The target was large ribosomal subunit protein uL18 from Legionella pneumophila.

Target sequence: MNKQNARHRRGLKAKALIRKTGRSRLVVYRSGVHIYSQIVKSDQLGDKVLVASSTIDKELRSSLTGKSKVEQASLVGQLLGKRAKAAGITQVAFDRAGYKYHGRVKALAEGAREAGLDF

Starting minibinder sequence: SEEDEDDDEVRLQVEAMLMILRRRMPDDPDGRKAIELIEALVSRGNYRRARRIADALIERIEREQ

Modelled complex:
């Protein structure tokens, strides 16, 4: 309960700062045993998801076998970066949605950078 | 509640889940019906219900792997 409230407050501040830059946001969240990431375009009319990647992606199934959760998060980030570049997106602002920058969140971000996203 | 930032976060989570679920369930009729329901709930602003259904569909997919 209190941890969700603190994460929410941290996410609000990060979102406000990123909106000032005009860059699309790379957003991460975890639900159960899975990790999700997406690139969101923000403007005054609202937010739109441009690309997404997750541990449930069919494209990753064979690649995830036998890997730790941190290794899996890296692959999710790499796939997100691949899809983002195919959509013409290279510069993003990382929005960790109030999560601390370590573990799976860090691995995902580093995977996205390895695939060529600039942030 | 109508301009709650939590609602916007839930909507974005569901939209990302939908992108991925569409790739996972193209030919399964029950999966297609679930995706259509999630989409309908999102269009009406019922993001929490949409997420609950998306979570249930993901759990089913995980059990079938």
């Amino acid at each position: 309960m209190n941890k969700q409230n603190a994460r929410h407050r941290r996410g609000l501040k990060a979102k406000a700062l990123i909106r000032k830059t005009g860059r699309s946001r790379l957003v991460v969240y975890r639900s159960g045993v899975h990790i999700y990431s997406q690139i969101v375009k923000s403007d005054q009319l609202g937010d739109k998801v441009l690309v997404a990647s997750s541990t449930i992606d069919k494209e990753l199934r064979s690649s995830l076998t036998g890997k730790s959760k941190v290794e899996q998060a890296s692959l999710v980030g790499q796939l997100l970066g691949k899809r983002a570049k195919a959509a013409g997106i290279t510069q993003v602002a990382f929005d960790r949605a109030g999560y601390k920058y370590h573990g799976r969140v860090k691995a995902l971000a580093e995977g996205a950078r390895e695939a060529g996203l600039d942030f | 509640s109508e301009e709650d930032e939590d609602d916007d976060e839930v909507r974005l989570q569901v939209e990302a889940m939908l992108m991925i679920l569409r790739r996972r369930m193209p030919d399964d009729p029950d999966g297609r019906k679930a995706i259509e329901l999630i989409e309908a709930l999102v269009s009406r602003g019922n993001y929490r219900r949409a997420r609950r259904i998306a979570d249930a569909l993901i759990e089913r997919i995980e059990r079938e792997q």

All structures and outcomes were computed rather than measured, with each effect derived by comparing predicted interfaces.

## Design 1: Asp4 and Asp55

The binder replacements were Asp4 to His and Asp55 to Leu. Asp4 had no stable target contact, and Asp55 grazed target Ser31. The pair was predicted to reduce binding. His4 made a backbone hydrogen bond to target His8, Leu55 had no steady partner, and binder Arg24 lost its packing against target Lys58. That loss may have contributed, and the starting design was kept.

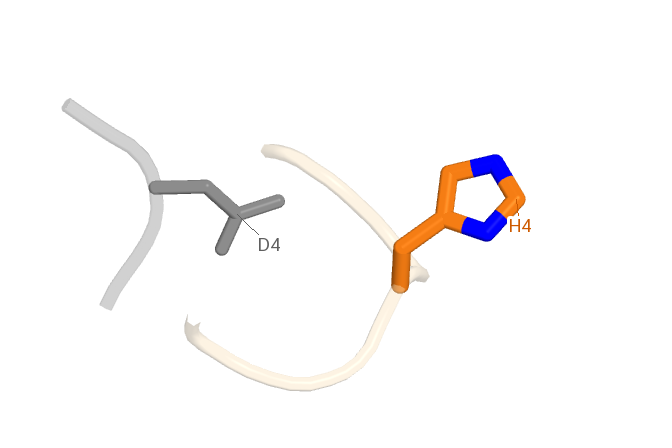
Asp4 to His, with the old binder laid onto the new pose; old side chains are gray, new ones orange and target residues blue, though none is close enough to appear here. These views use one predicted model apiece and draw its polar contacts as dashes; only those that persist from model to model count as bonds in the text.

## Design 2: Glu5 and Arg23

Binder Glu5, which brushed target His8, became Trp, and Arg23, near the like-charged target Arg83, became Leu. With these replacements, the binder likely ranked far below the best design so far. It could not be placed confidently, so removing an apparent charge repulsion brought no visible benefit in this pairing.

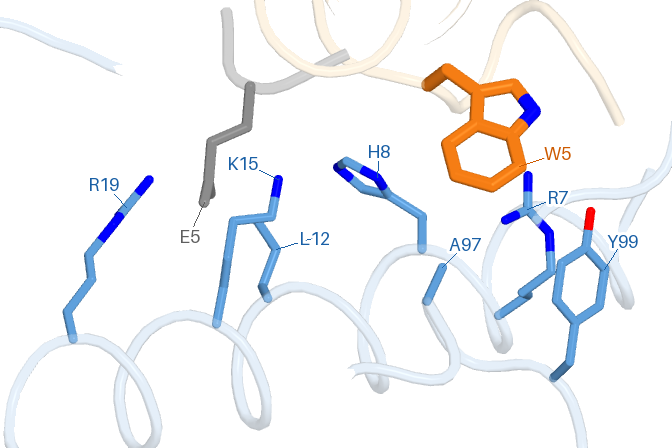
Glu5 to Trp, overlaid on the earlier pose near target His8, Leu12, Lys15 and Arg19.

## Design 3: Leu12, Gln13, Met17 and Met19

This design combined Leu12 to Arg, Gln13 to Lys, Met17 to Tyr and Met19 to Ile. The original first-helix residues lay against the target's strands, at Val40 and Asp47, Tyr29, Tyr36, and Val49, Val51 and Ala52, respectively. Predicted affinity was left far lower. No reliable pose emerged, perhaps because new charges and altered shapes disrupted a largely nonpolar contact surface.

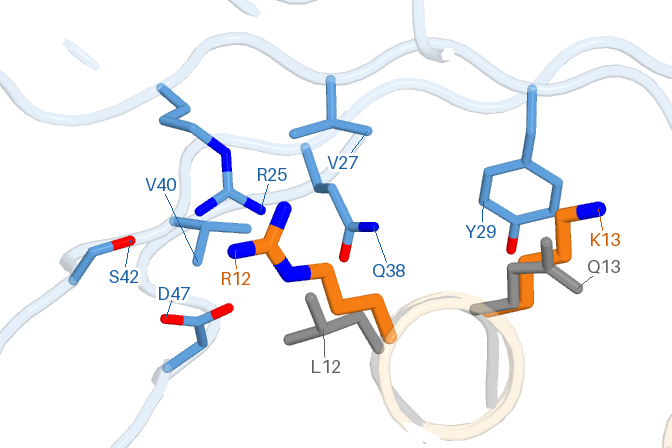
Leu12 to Arg and Gln13 to Lys, overlaid on the earlier pose near target Tyr29, Val40 and Asp47.

## Design 4: Met19 and Ile58

Binder Met19, resting on target Val49, Val51 and Ala52, became Tyr. Third-helix Ile58, resting on target Tyr36 and Ile56, became Trp. The prediction was weaker binding. Trp58 additionally reached target Ser54, but Tyr19 lost target Val49 and binder Ile20 lost target Asp57. The bulky rings may have kept the first helix from seating closely.

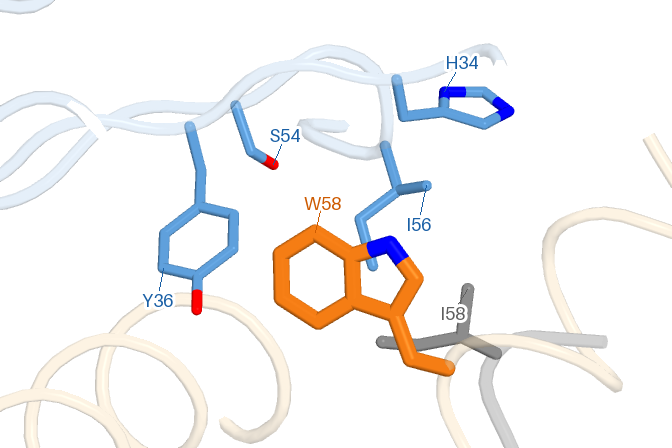
Ile58 to Trp, with target His34, Tyr36, Ser54 and Ile56.

## Design 5: Ile20, Arg24, Glu62 and Gln65

The replacements were Ile20 to Ser, Arg24 to Lys, Glu62 to Thr and Gln65 to Arg. Ile20 had covered target Ala52, Ser53, Ser54, Ile56 and Asp57. Arg24 had hydrogen-bonded to the target's Ile56 backbone and Glu62 to its His34, while Gln65 skimmed its Arg61. The variant was predicted to rank far below the best design so far. Its placement was uncertain; small, polar serine probably could not fill isoleucine's space, although that replacement was not isolated.

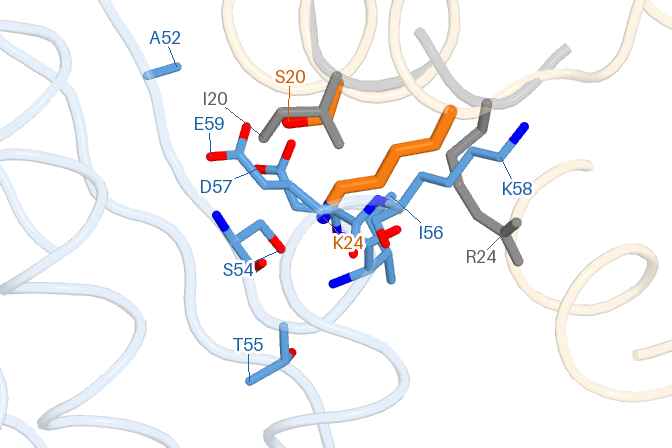
Ile20 to Ser and Arg24 to Lys, overlaid on the earlier pose near target Ala52, Ile56 and Lys58.

## Design 6: Gln13 and Glu62

Binder Gln13, lying against target Tyr29, became Ile, and Glu62, hydrogen-bonded to target His34, became Asn. These changes appeared to leave modelled affinity lower. Both new residues kept those interactions, so the contacts did not explain the decline.

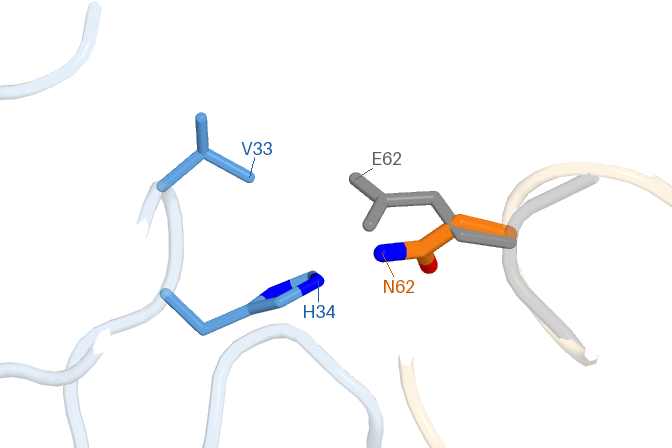
Glu62 to Asn, with target Val33 and His34.

## Design 7: Met19, Arg23, Arg24 and Asp55

This design carried Met19 to Leu, Arg23 to Pro, Arg24 to Val and Asp55 to Leu. Met19 had covered the target strand around Val51, Arg23 lay near target Arg83, Arg24 met target Ile56, Lys58 and Arg61, and Asp55 grazed target Ser31. Binding was predicted to fall sharply. No dependable pose was found. Proline lacks the backbone amide hydrogen that a helix needs and may have distorted the main contact helix.

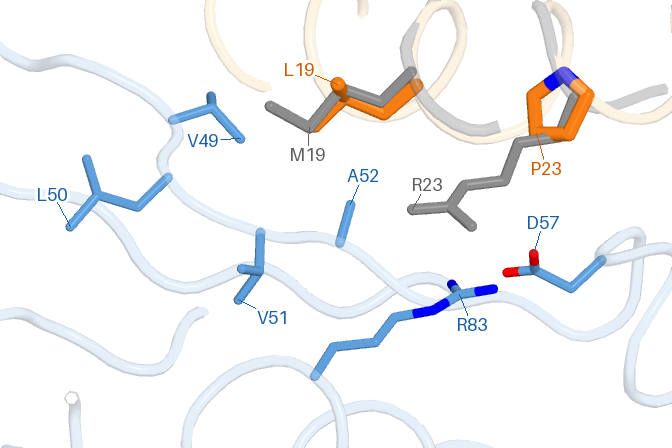
Met19 to Leu and Arg23 to Pro, overlaid on the earlier pose near target Val49, Val51 and Arg83.

## Design 8: Ala16 and Asp55

Binder Ala16, packed against target Gln38, became Gly, and Asp55, lightly touching target Ser31, became Leu. The binder likely ranked above the best design so far, and both replacements were carried forward. Gly16 just reached target Gln38, Val49 and Ala52, while Leu55 brushed target Ser31 and Tyr36. Removing a methyl group may have let the helix settle against the strands, although neither replacement was tested alone.

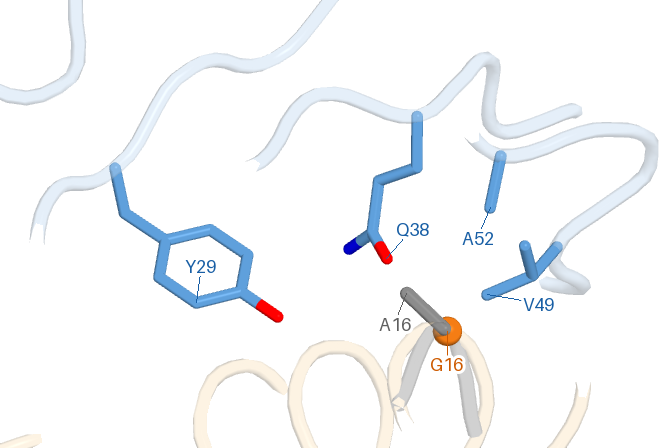
Ala16 to Gly, with target Tyr29, Gln38, Val49 and Ala52.

## Design 9: Leu12, Gln13, Met17 and Ile20

The replacements were Leu12 to Tyr, Gln13 to Tyr, Met17 to Val and Ile20 to Gln. Leu12 had contacted target Gln38, Val40 and Asp47 through Val49. Gln13 and Met17 shared target Tyr29, Met17 also met target Tyr36, and Ile20 covered the patch around target Ser54. Computed affinity ended up far lower. The binder had no trustworthy placement, plausibly because its central contact face changed in both shape and polarity.

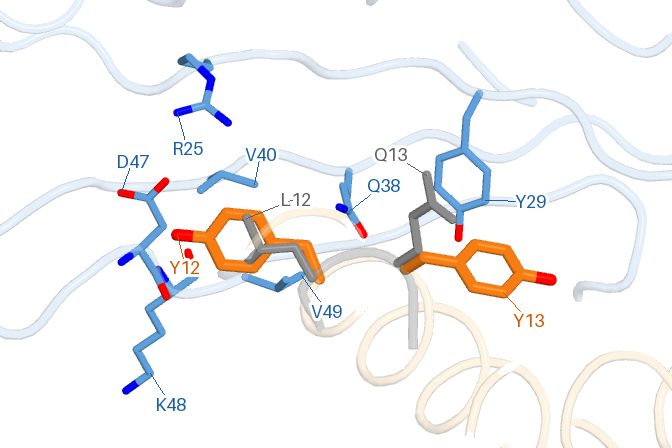
Leu12 to Tyr and Gln13 to Tyr, overlaid on the earlier pose near target Tyr29, Gln38 and Val40.

## Design 10: Asp4 and Ile20

Binder Asp4, in marginal contact with target His8, became Gln, and Ile20, seated on the patch around target Ser54, became Tyr. The prediction was a large loss of binding. No convincing pose remained. Because Asp4 was peripheral, an oversized ring at position 20 was the likelier cause.

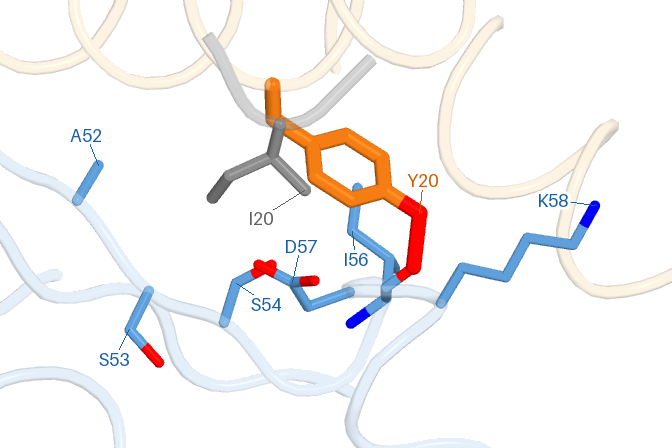
Ile20 to Tyr, with target Ala52, Ser53, Ser54, Ile56 and Asp57.

## Design 11: Arg24 and Arg51

Arg24 to Val was paired with Arg51 to Tyr. Arg24 had bonded to the target's Ile56 backbone and leaned on its Lys58, while Arg51 had no regular partner. The result likely ranked below the best design so far. Val24 packed against target Ile56 and Tyr51 grazed target Tyr36, while binder Gln13 and Arg23 gained packing on target Tyr36 and Arg83. These gains perhaps failed to offset the lost hydrogen bond and shorter reach at position 24.

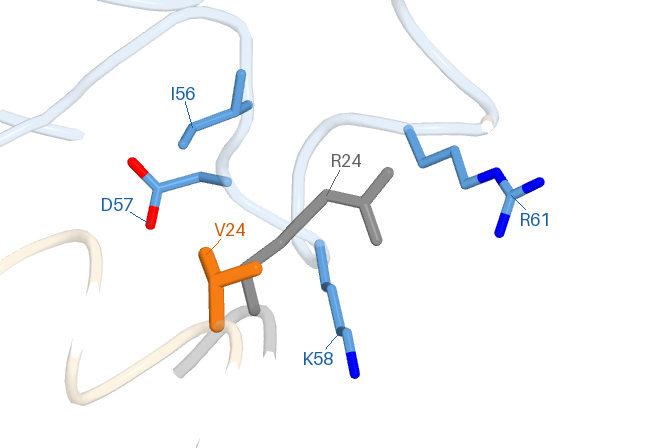
Arg24 to Val, with target Ile56, Asp57, Lys58 and Arg61.

## Design 12: Arg11 and Gly16

Binder Arg11, hydrogen-bonded to the target's Asp47 backbone, became Ala, and Gly16, skimming target Gln38, Val49 and Ala52, became Leu. The pair seemed to leave predicted affinity lower. The pose changed, with Leu16 against target Val27 and Ala11 lacking a stable contact. Leucine probably did not fit the original arrangement, and losing the arginine's bond may have eased the shift.

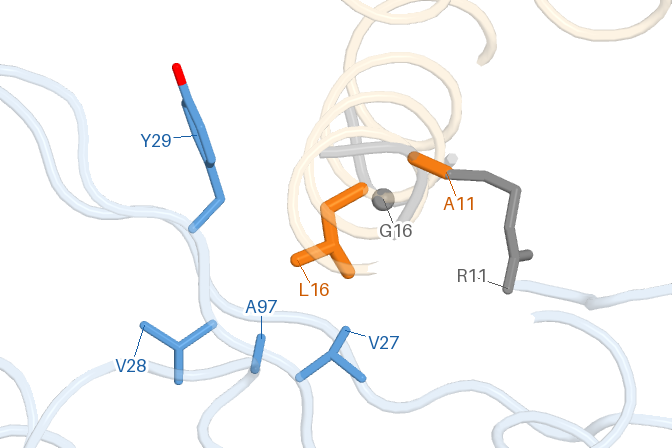
Gly16 to Leu and Arg11 to Ala, with the old binder laid onto the new pose near target Val27, Val28, Tyr29 and Ala97.

## Design 13: Gln13 and Glu62

Binder Gln13 became Tyr and Glu62 became Asn. They had packed against and hydrogen-bonded to target Tyr29 and His34, respectively, Gln13 through its backbone. The replacements were predicted to reduce binding. The packing survived but both hydrogen bonds disappeared. This may have contributed, although design 6 had declined with its bond to target His34 intact.

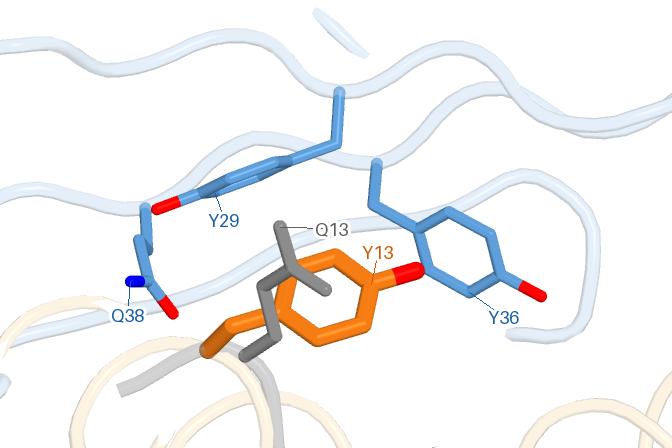
Gln13 to Tyr, with target Tyr29, Tyr36 and Gln38.

## Design 14: Leu12 and Leu21

Binder Leu12, contacting target Gln38, Val40 and Asp47 through Val49, became Ile, and Leu21, against target Ile56, became Phe. The binder likely ranked above the best design so far, and both replacements were carried forward. Ile12 no longer packed against target Lys48 or Val49, and binder Arg23 exchanged a salt bridge with target Asp57 for packing on target Arg83. Phe21 stayed on target Ile56 and may have covered it better, but the contacts gave no clear explanation.

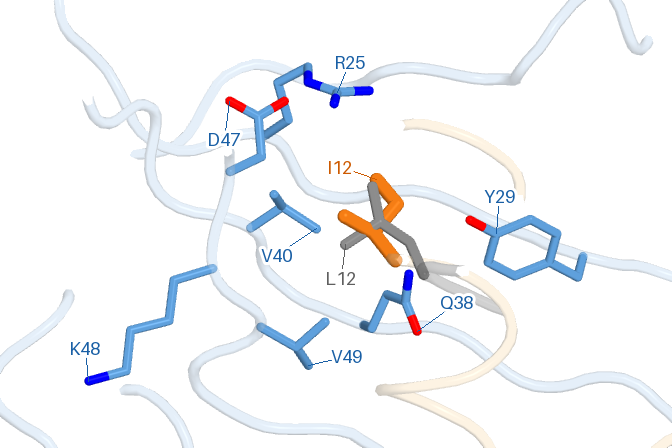
Leu12 to Ile, with target Gln38, Val40, Asp47 and Val49.

## Design 15: Asp8, Ile12, Ile58 and Glu62

This design combined Asp8 to Asn, Ile12 to Leu, Ile58 to Val and Glu62 to Asp. Asp8 had grazed target Lys15, and Ile12 met target Gln38, Val40 and Asp47. Ile58 and Glu62 rested on target His34, with Glu62 also on target Val33. Predicted affinity came out higher, and all four were carried forward.

Asn8 hydrogen-bonded to target Asp47 and Asp62 to target His34, Leu12 regained target Val49, and Val58 added target Ile56. Binder Glu5 gained a salt bridge to target Arg19, while binder Glu9 lost one to target Lys15. A neutral amide plausibly suited the acidic target Asp47 better than another carboxylate, but no single replacement could be credited.

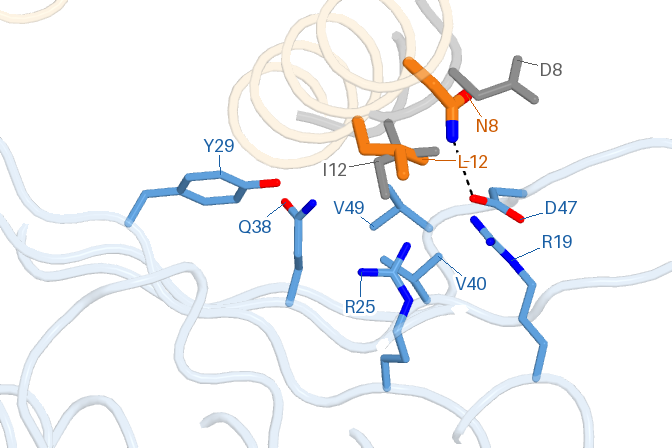
Ile12 to Leu and Asp8 to Asn, with target Gln38, Val40, Asp47 and Val49.

## Design 16: Glu2, Arg11, Ile20 and Arg24

The replacements were Glu2 to Asp, Arg11 to Pro, Ile20 to Met and Arg24 to Gln. Glu2 had rested on target His8 and Ile20 around target Ser54, while the arginines bonded to the target backbone at Asp47 and Ile56. Binding was predicted to weaken greatly. Met20 kept most of its packing and Gln24 still bonded to the target backbone, but Asp2 and Pro11 had no steady contacts. Binder Glu5, Asn8 and Glu9 also lost polar interactions, suggesting that proline disturbed that end of the helix.

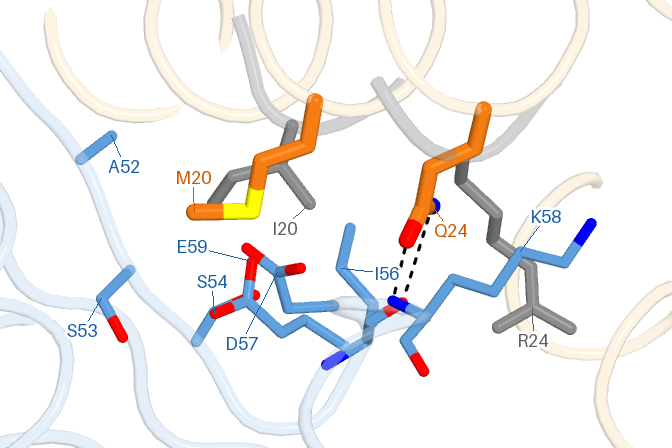
Ile20 to Met and Arg24 to Gln, with target Ala52, Ser54, Ile56 and Lys58.

## Design 17: Arg24 and Leu55

Binder Arg24, bonded to the target's Ile56 backbone, became Met, and Leu55, by then without a stable contact, became Val. The variant likely ranked alongside the best design so far and was not adopted. Val55 remained unengaged, and Met24 packed against target Ile56. Its long nonpolar chain may have compensated for the missing hydrogen bond.

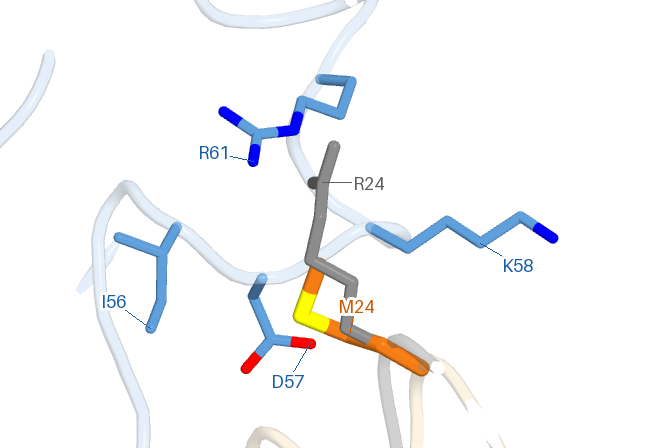
Arg24 to Met, with target Ile56, Asp57, Lys58 and Arg61.

## Design 18: Met17 and Arg23

Binder Met17, against target Tyr36, became Tyr, and Arg23, against target Arg83, became Trp. Together they appeared to leave modelled affinity far lower. Tyr17 added a backbone hydrogen bond to target Tyr36, but Trp23 only brushed target Lys58. Binder Glu15 and Met19 lost packing on target Val49 and Ala52, respectively, suggesting that the larger rings displaced the helix from that strand.

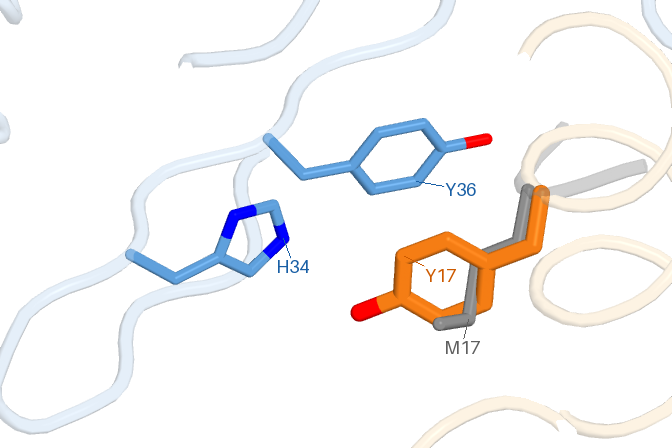
Met17 to Tyr, with target His34 and Tyr36.

## Design 19: Asp4 and Gln13

Binder Asp4, with no consistent partner, became His, and Gln13, against target Tyr29, became Arg. Predicted binding was essentially unchanged, and neither replacement was kept. His4 stayed unengaged and Arg13 retained the packing, which may have sufficed even though binder Glu2, Glu5 and Glu9 lost interactions with target His8, Arg19 and Tyr29.

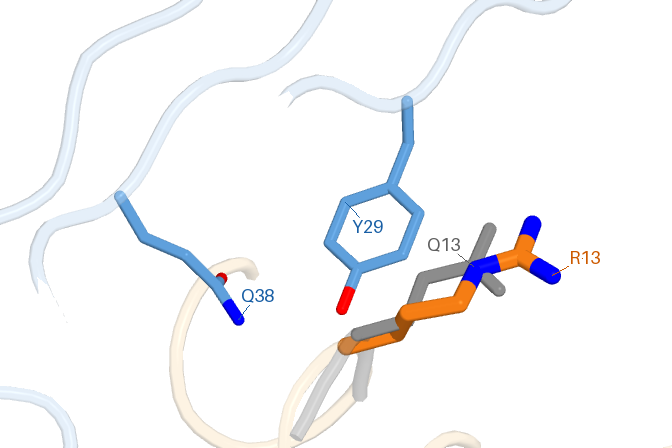
Gln13 to Arg, with target Tyr29 and Gln38.

## The overall best design and what the predictions favored

Design 15 was the overall best and was predicted to bind far better than the start, with a confidently modelled interface. It carried Asp8 to Asn, Ala16 to Gly, Leu21 to Phe, Asp55 to Leu, Ile58 to Val and Glu62 to Asp.

Final sequence: SEEDEDDNEVRLQVEGMLMIFRRRMPDDPDGRKAIELIEALVSRGNYRRARRIALALVERIDREQ

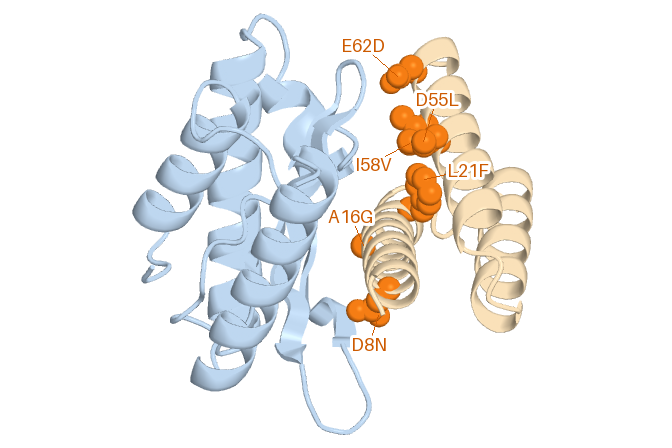
The final complex, with the target pale blue, the binder pale orange and side chains that differ from the start as orange spheres.

Because replacements always came in groups, preferences at single positions remained inferences. The predictions favored an unbroken first helix laying medium-sized nonpolar side chains across the target's strands: Leu12 on target Val40 and Val49, Met17 on target Tyr36, Met19 along target Val49 through Ala52, and Ile20 around target Ser54. They also favored minimal bulk at binder position 16, and Phe21 and Val58 against target Ile56.

Around this core, the preferred binder residues formed hydrogen bonds: Asn8 and Arg11 with target Asp47, Asp62 with target His34, and Arg24 with the target's Ile56 backbone. Long, flexible alternatives appeared tolerable at binder positions 24 (Met) and 13 (Arg).

The predictions disfavored designs with proline in the first helix, leucine at position 16, or aromatic rings at positions 12, 13, 17, 19, 20 or 58. Every design that replaced binder Met17, Ile20 or Arg23 was predicted to bind far worse, even though Arg23 sat beside a like charge on the target.